Student: The target is the STAS-like domain-containing protein from Limosilactobacillus: MKKIIVKDLIKSDSATSPEKAEPLYNALVESVNNEEKVSVDFSNLVTITTAFFNSSIGKLYSTYSADTLNKFIKLDGKTLTTLQFDKLKLVMQNAKSKLSENDIQEEID

The starting nanobody, numbered sequentially along its chain, is: QVQLQESGGGLVQPGGSLRLSCAASGSSLSDYDMGWYRQPPGKQREWVATILTFGAENYADSVKGRFAISRDNAKNTVYLQMNDLKPEDTAVYYCNAGFGNVESWGQGTQVTVSS

Backbone model:
């Protein structure tokens, strides 16, 4: 299973913006399209925002079914703090419920 | 919309193991965030573990290293493996399924850890 280390991929310990999320989003799209299983490691990030999660993880729901994403992507939740994990959970819930992205983006890390 | 049924509870000695199952019907679990909660006697319900879509999992501090949550989407079932059980783990355990703003709960299964 291929492993993506987010800090290394974005070359920063601050996962704070949609622009910084783009390399992660693109890598995940590539893995899913190639039918390659991938694990995502969030270790050693000082800050992760809901904007980052939404633009890297939440955005995948606009293109792929949950079944497809579950087949190929594993997010290593143990590498997230409880607060970061709760942010991820909120983003995934909102992507499914069609809540406004503005409501998510008002949350500042 | 989704209906959940827990099983696998029972009486176990300290240090023992149990595996709880949460079988779903009425809908596929693949889109759901799944969790386990517990209510000890005379206390409020407390969170135990969550597994999101994509397999991201996290645990309450009191159970880290002893409990493991997993899901099998082909069987439409979520599991909670409980190892090194302690008397303070005695509770009714509830399965929870979340999809957006909607939550579904099981009826609960009793786990009793006693000599």
């Amino acid at each position: 299973m291929k492993k993506i280390i987010v800090k290394d991929l974005i070359k920063s310990d601050s996962a704070t913006s949609p622009e910084k999320a783009e390399p992660l989003y693109n890598a995940l799209v590539e893995s899913v399209n190639n039918e390659e299983k991938v694990s995502v490691d969030f270790s050693n990030l000082v800050t992760i925002t809901t904007a980052f999660f939404n633009s890297s993880i939440g955005k995948l729901y606009s293109t792929y079914s949950a079944d497809t994403l579950n087949k190929f992507i594993k997010l290593d939740g143990k590498t997230l703090t409880t607060l970061q994990f709760d942010k991820l959970k909120l983003v995934m819930q909102n992507a499914k419920s069609k809540l406004s992205e503005n409501d998510i983006q008002e949350e500042i890390d | 919309q989704v209906q959940l049924q827990e099983s696998g509870g029972g009486l176990v000695q300290p240090g023992g193991s149990l595996r709880l199952s949460c079988a779903a019907s009425g809908s596929s679990l693949s889109d759901y965030d799944m969790g386990w909660y517990r209510q000890p006697p005379g206390k409020q319900r407390e969170w135990v573990a969550t597994i999101l879509t994509f397999g991201a999992e996290n645990y309450a501090d009191s159970v880290k290293g002893r409990f493991a949550i997993s899901r099998d989407n082909a069987k439409n079932t979520v599991y909670l493996q409980m190892n090194d059980l302690k008397p303070e783990d005695t509770a009714v355990y509830y399965c929870n399924a979340g999809f957006g703003n909607v939550e579904s709960w099981g009826q609960g299964t009793q786990v009793t850890v006693s000599s």

Tutor: None of these binders has been made or tested, so all structures and binding effects are predictions.

Student: What happens with F54G, A56D and E57P in CDR2, plus G100P in CDR3?

Tutor: The mutant ranks worse, so the starting design remains the template. Neither has a reliable placement on the target, which leaves no contacts to explain the difference.

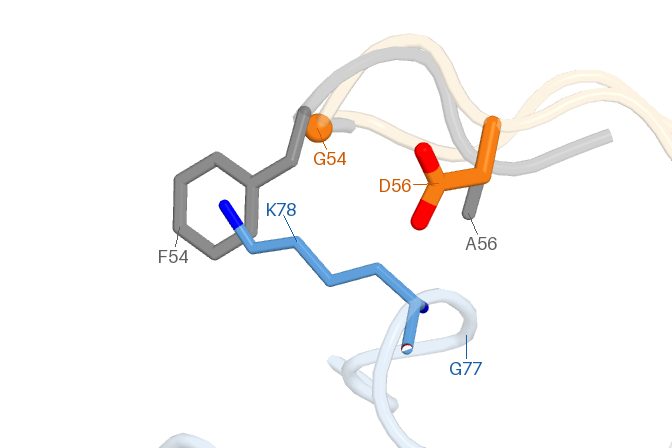
F54G and A56D near target Gly77 and Lys78, with the old binder overlaid on the new pose; old side chains are gray, new ones orange and target residues blue. In every panel, a dashed line is a polar contact in that particular model; the text counts only contacts that most of the models share.

Student: What about Y32K in CDR1, with T53E, F54H and G100S?

Tutor: It is inferior by the score and is dropped. These more polar side chains leave the placement uncertain, and no individual change can be blamed.

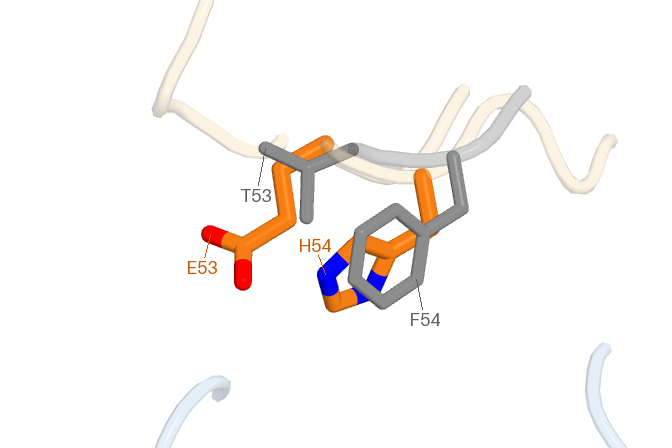
F54H and T53E, with the old binder overlaid on the new pose and no target residue near enough to draw.

Student: And F54M alone?

Tutor: That is predicted to bind far better and becomes the template. A well-defined complex now appears, with binder Met54 nestled among the target's Tyr61, Leu69, Ile73, Leu75 and Met92. Its backbone hydrogen-bonds to target Asn70 and the backbone of Leu75. A slender, flexible side chain probably fits this hydrophobic pocket between helices and strand where a rigid phenyl ring cannot.

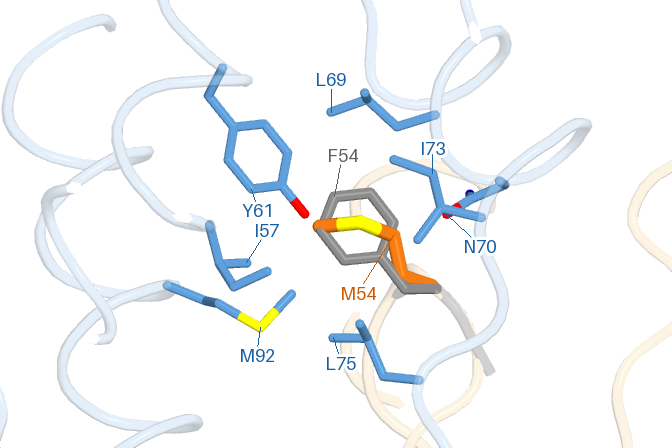
F54M among target Ile57, Tyr61, Leu69, Asn70, Ile73, Leu75 and Met92.

Student: What do T53F and N58F do in the same loop?

Tutor: They are predicted to weaken binding greatly, so the template stays. In it, binder Thr53 hydrogen-bonds to target Tyr61, and binder Asn58 rests against target Phe85. The mutant has no dependable pose. Either ring might crowd the interface, but their effects cannot be separated.

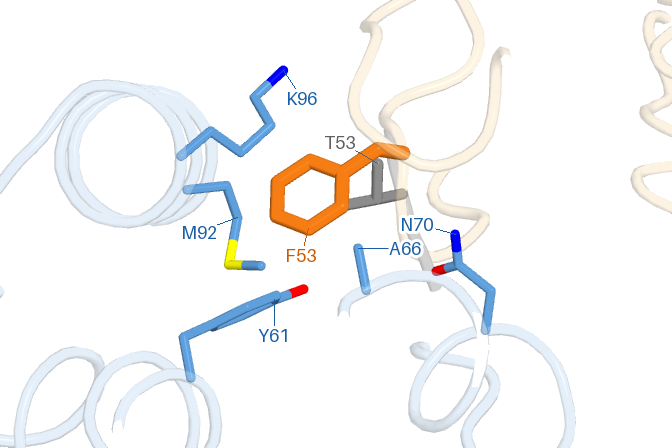
T53F with target Tyr61, Ala66, Asn70, Met92 and Lys96.

Student: How does L52W, also in CDR2, fare?

Tutor: It ranks far worse and is discarded. Binder Leu52 lies against Phe85, Leu88 and Lys89 on a target helix, whereas with tryptophan the placement becomes uncertain. The indole is probably too large for that space.

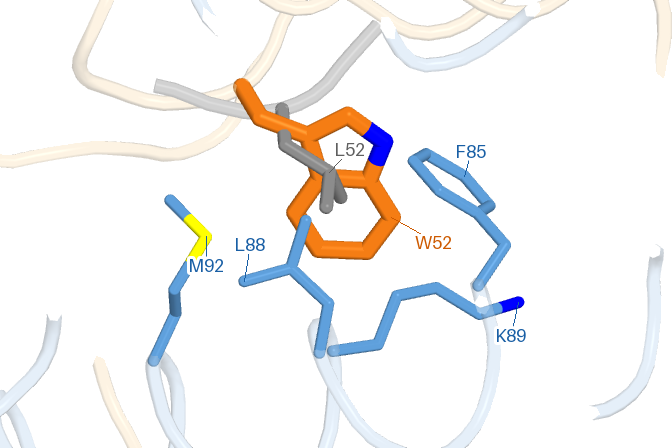
L52W beside target Phe85, Leu88, Lys89 and Met92.

Student: Suppose we combine M54I, A56E, N58P and F99L?

Tutor: The result is far inferior by the score, and we keep the template. No trustworthy pose remains. Besides altering the pocket residue, this replaces binder Ala56, which shares a backbone hydrogen bond with target Leu75 and touches Phe85. It also replaces binder Asn58, against target Phe85, and CDR3's Phe99, against target Lys96. Any of these could matter.

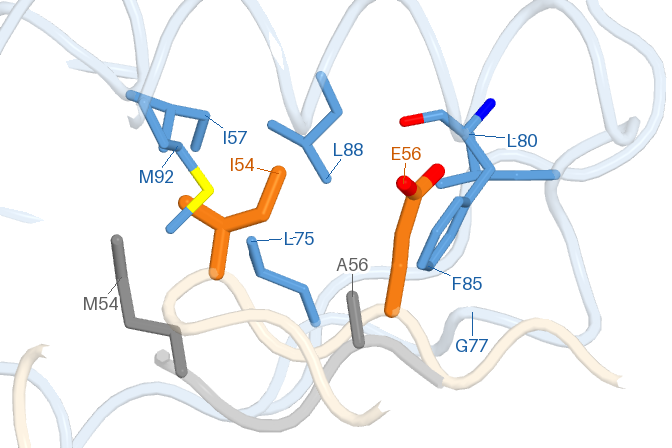
M54I and A56E near target Ile57, Leu75, Phe85, Leu88 and Met92, overlaid on the template's pose.

Student: What comes of E57V in CDR2?

Tutor: It is predicted to bind far worse and is not kept. Binder Glu57 sits near the like-charged target Asp76, while valine only grazes target Gly77, Lys78 and Phe85. Elsewhere, binder Leu52 gains contact with target Met92, and binder Ser30 stops resting against target Asp67. Removing a repulsion would normally help, so the contacts do not explain this large drop.

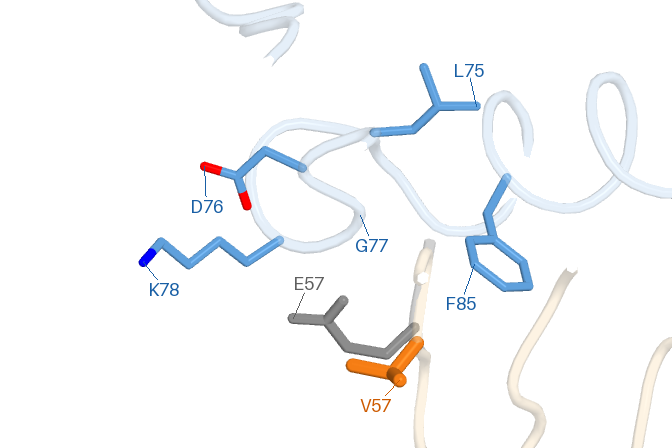
E57V near target Leu75, Asp76, Gly77, Lys78 and Phe85.

Student: And S30G, over in CDR1?

Tutor: It ranks about the same, and the template keeps its serine. Binder Ser30 touches target Ala66 and Asp67 and hydrogen-bonds to the latter. Glycine gives those up but retains the backbone hydrogen bond to target Asn70, suggesting that the side chain adds little.

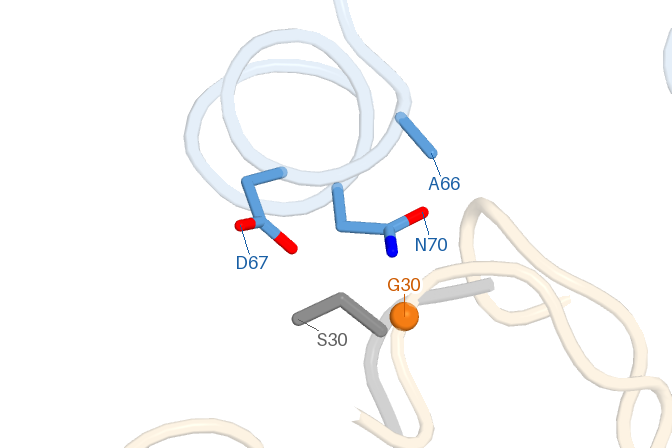
S30G beside target Ala66, Asp67 and Asn70.

Student: What does F99I do in CDR3?

Tutor: Predicted binding is essentially unchanged, so the template stands. Binder Phe99 leans on target Lys96, whereas isoleucine finds no lasting partner. Binder Ser30 also eases away from target Asp67. The ring's contact with lysine seems dispensable.

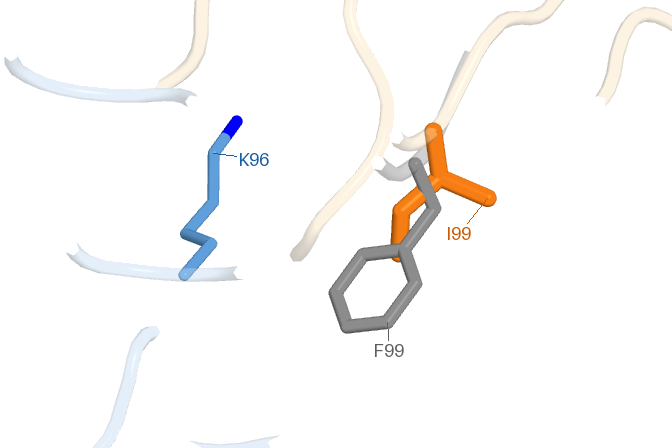
F99I beside target Lys96.

Student: How about M54I by itself?

Tutor: The mutant is far inferior by the score, so methionine stays. Binder Ile54 keeps the backbone hydrogen bonds and still touches target Leu69, Leu75 and Met92, but loses Tyr61 and Ile73. A new backbone hydrogen bond from binder Thr53 to target Asn70 does not compensate, nor does separating binder Glu57 from target Asp76. Isoleucine is shorter and branches near the backbone, so it probably cannot fill the pocket. Given phenylalanine's showing too, hydrophobicity alone seems insufficient.

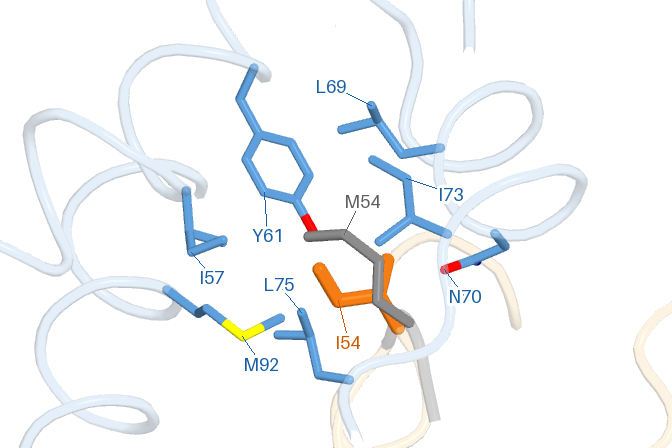
M54I among target Ile57, Tyr61, Leu69, Asn70, Ile73, Leu75 and Met92.

Student: What happens with D31G in CDR1 and T53P in CDR2?

Tutor: The pair is predicted to strengthen binding, and both enter the template. Binder position 31 keeps its backbone hydrogen bond to target Lys96, while Pro53 trades threonine's hydrogen bond with target Tyr61 for contact with Met92. Binder Leu52 also reaches target Met92 and binder Asp33 settles against target Lys89, though binder Ala56 loses touch with target Phe85. Proline may steady the loop while adding nonpolar surface, but glycine could share the credit.

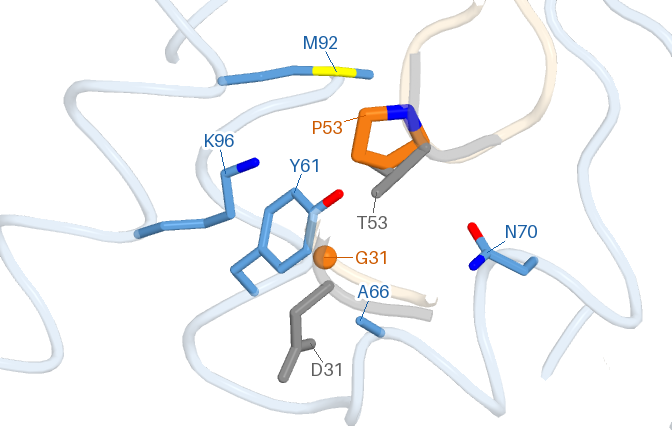
T53P and D31G with target Tyr61, Ala66, Asn70, Met92 and Lys96.

Student: What about Y32F, D33N, N58S and F99K together?

Tutor: This mutant ranks better and becomes the template. Binder Asn33 gives up aspartate's salt bridge with target Lys96, keeps the hydrogen bond to Gln93 and adds one to the backbone of Lys89. An amide can donate to a backbone carbonyl, which a carboxylate cannot.

Binder Ser58 still touches target Phe85, Phe32 has no stable contact, and Lys99 leaves target Lys96 to brush Gln93. Binder Gly100 now hydrogen-bonds through its backbone to target Gln93, including that residue's backbone, while binder Gly31 loses its bond to target Lys96. The shift toward Gln93 may explain the gain, though no change is isolated.

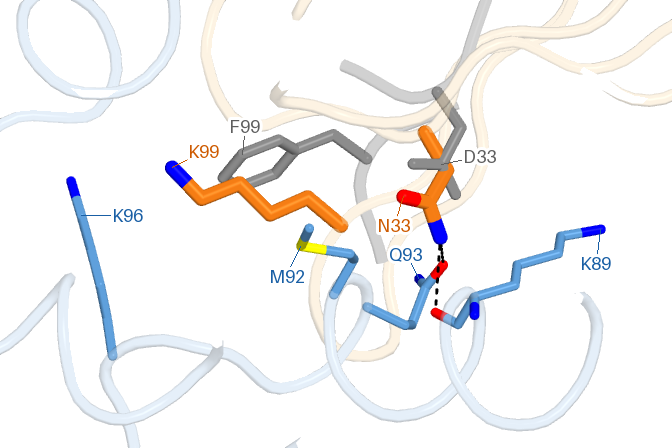
D33N and F99K with target Lys89, Met92, Gln93 and Lys96.

Student: How do S28N in CDR1 and S58G perform?

Tutor: They are level with the template by the score and are not adopted. Binder Asn28 turns a faint contact with target Asp67 into a hydrogen bond. Binder Gly58 only skims target Phe85, where serine rested against it, and binder Thr50 gains contact with target Lys89. These effects may cancel, or each may be small.

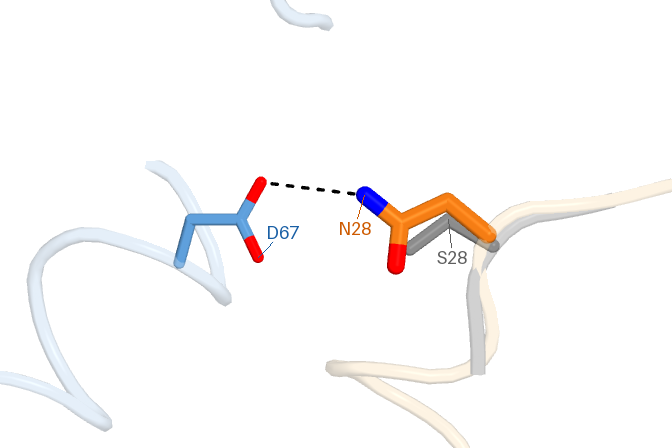
S28N beside target Asp67.

Student: And P53D?

Tutor: It is predicted to weaken binding sharply, so proline remains. Binder Asp53 keeps contact with target Met92, touches Tyr61 and hydrogen-bonds to Tyr61 and Asn70. However, binder Ser30 loses its backbone bond to target Asn70, and binder Met54 loses a contact the template makes with target Ile57. Burying a charge beside the hydrophobic pocket probably costs more than the new bonds repay.

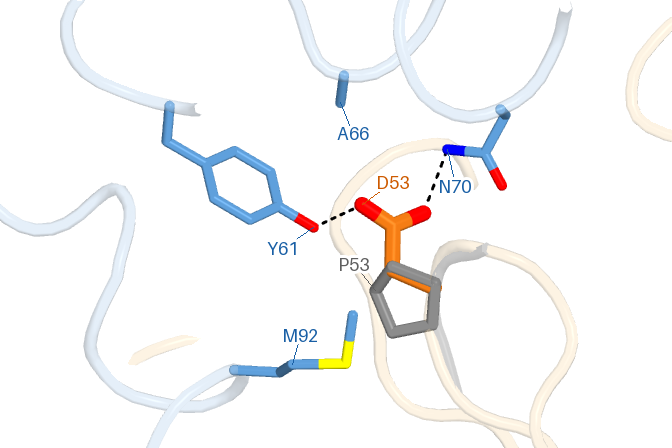
P53D with target Tyr61, Ala66, Asn70 and Met92.

Student: What is the effect of P53T, A56V, S58W and K99N?

Tutor: The combination ranks far worse and is set aside. Binder Thr53 swaps target Met92 for the hydrogen bond to Tyr61. Binder Val56 adds target Leu88 to alanine's Leu75 and Phe85, and binder Trp58 spreads beyond Phe85 to Leu80, Thr81 and Thr82. Binder Asn99, like lysine, just brushes target Gln93.

Meanwhile, binder Asn33 loses its hydrogen bonds to target Lys89 and Gln93, and binder Gly100 loses part of its bonding to Gln93. Extra bulk in CDR2 may tilt the nanobody away from those partners.

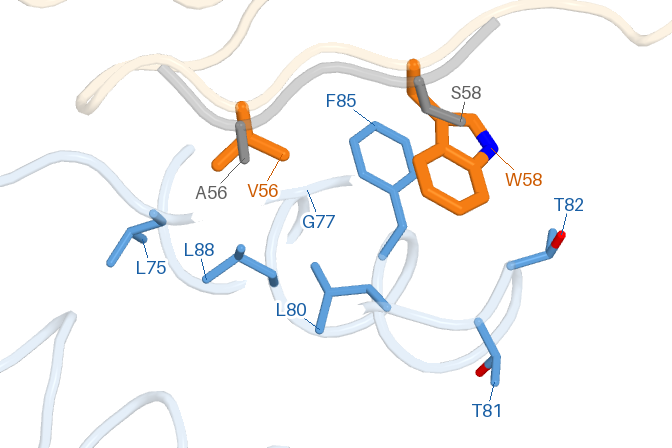
A56V and S58W near target Leu75, Leu80, Thr81, Thr82, Phe85 and Leu88.

Student: What does N33F do alone?

Tutor: It is predicted to bind worse, and asparagine stays. Binder Phe33 lies against target Lys89, Met92 and Gln93 but cannot make the amide's hydrogen bonds. Binder Gly100 also loses its bond to the backbone of target Gln93, and binder Glu57 again approaches the like-charged target Asp76. This spot apparently prefers a polar partner.

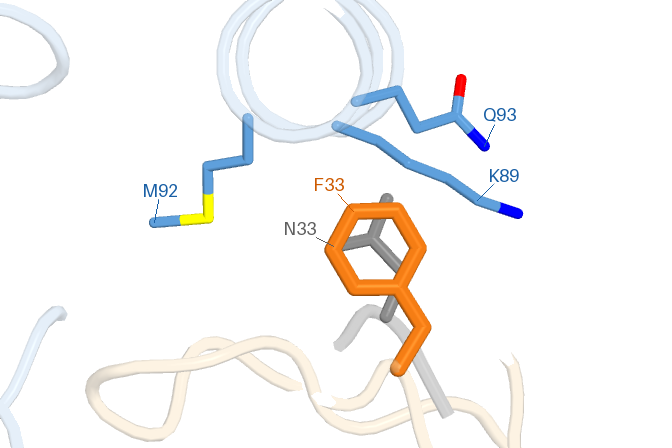
N33F beside target Lys89, Met92 and Gln93.

Student: How about N33K and L52V, with G98D and K99S in CDR3?

Tutor: That mutant is far inferior by the score and is not carried forward. Its placement is unreliable. It replaces binder Asn33 and shortens binder Leu52, which covers target Phe85, Leu88, Lys89 and Met92. Binder Gly98 and Lys99 merely graze target Gln93, so I suspect positions 33 and 52, without being able to separate the changes.

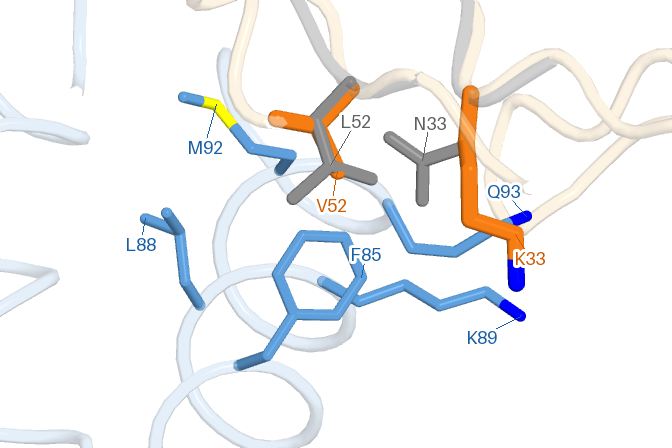
L52V and N33K near target Phe85, Leu88, Lys89, Met92 and Gln93, overlaid on the template's pose.

Student: And L52W paired with G98P?

Tutor: The pair ranks far worse, leaving the template as it is. No convincing pose retains binder Leu52's fit against the target helix or Gly98's light touch on target Gln93. L52W alone had this effect on an earlier template, so it may suffice here; proline's share is unknown.

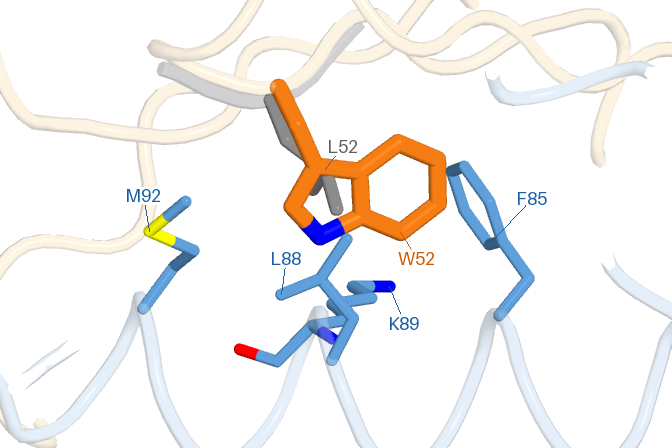
L52W near target Phe85, Leu88, Lys89 and Met92, overlaid on the template's pose.

Student: What happens with A56P?

Tutor: It is predicted to bind far worse and is rejected. Binder Ala56 fits against target Leu75 and Phe85, while the proline mutant has no settled placement. Proline lacks a backbone NH and restricts the chain's angles, so it may disrupt how CDR2 lies along the target strand.

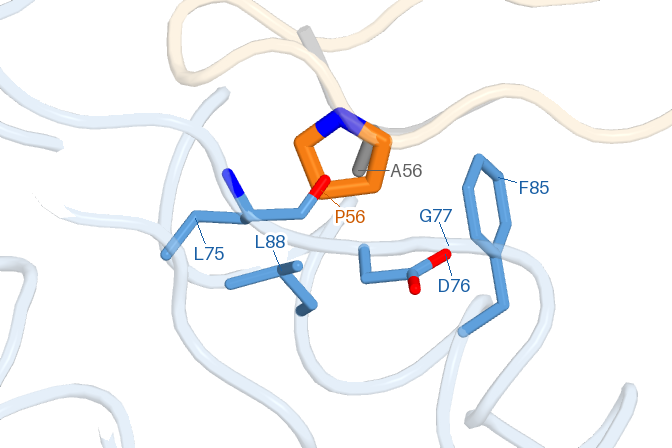
A56P near target Leu75, Asp76, Gly77, Phe85 and Leu88, overlaid on the template's pose.

Student: Which design is best overall?

Tutor: The template carrying D31G, Y32F, D33N, T53P, F54M, N58S and F99K. It ranks far better than the start, and its interface is predicted with confidence: QVQLQESGGGLVQPGGSLRLSCAASGSSLSGFNMGWYRQPPGKQREWVATILPMGAESYADSVKGRFAISRDNAKNTVYLQMNDLKPEDTAVYYCNAGKGNVESWGQGTQVTVSS

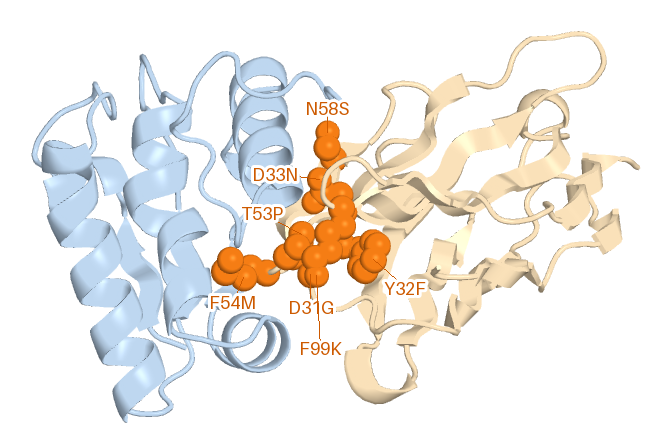
The final complex, with the target pale blue, the binder pale orange and side chains that differ from the start as orange spheres.

Student: So what does this target want from a binder?

Tutor: The predictions favor an interface carried by CDR2. Position 54 wants methionine's long, flexible side chain in the pocket of target Ile57, Tyr61, Leu69, Ile73, Leu75 and Met92. Binder Leu52 supplies a medium-sized hydrophobe against the Phe85 helix, and a compact, uncharged residue at 53, with proline in the best design, sits by target Met92. Small residues at 56 and 58 suit target Phe85, while the backbones of binder Met54 and Gly55 bond to the target strand.

Beside that core, the predictions favor hydrogen bonding to target Gln93, from an amide at binder position 33 and the backbone of Gly100. The binder's side chains at 30 and 99 appear to matter less.

They disfavor phenylalanine or isoleucine at 54, tryptophan at 52, aspartate at 53, proline at 56, phenylalanine at 33 and, for unclear reasons, valine at 57. Extra contacts bring no predicted gain when they come at the expense of the pocket fit or the hydrogen bonds around target Gln93.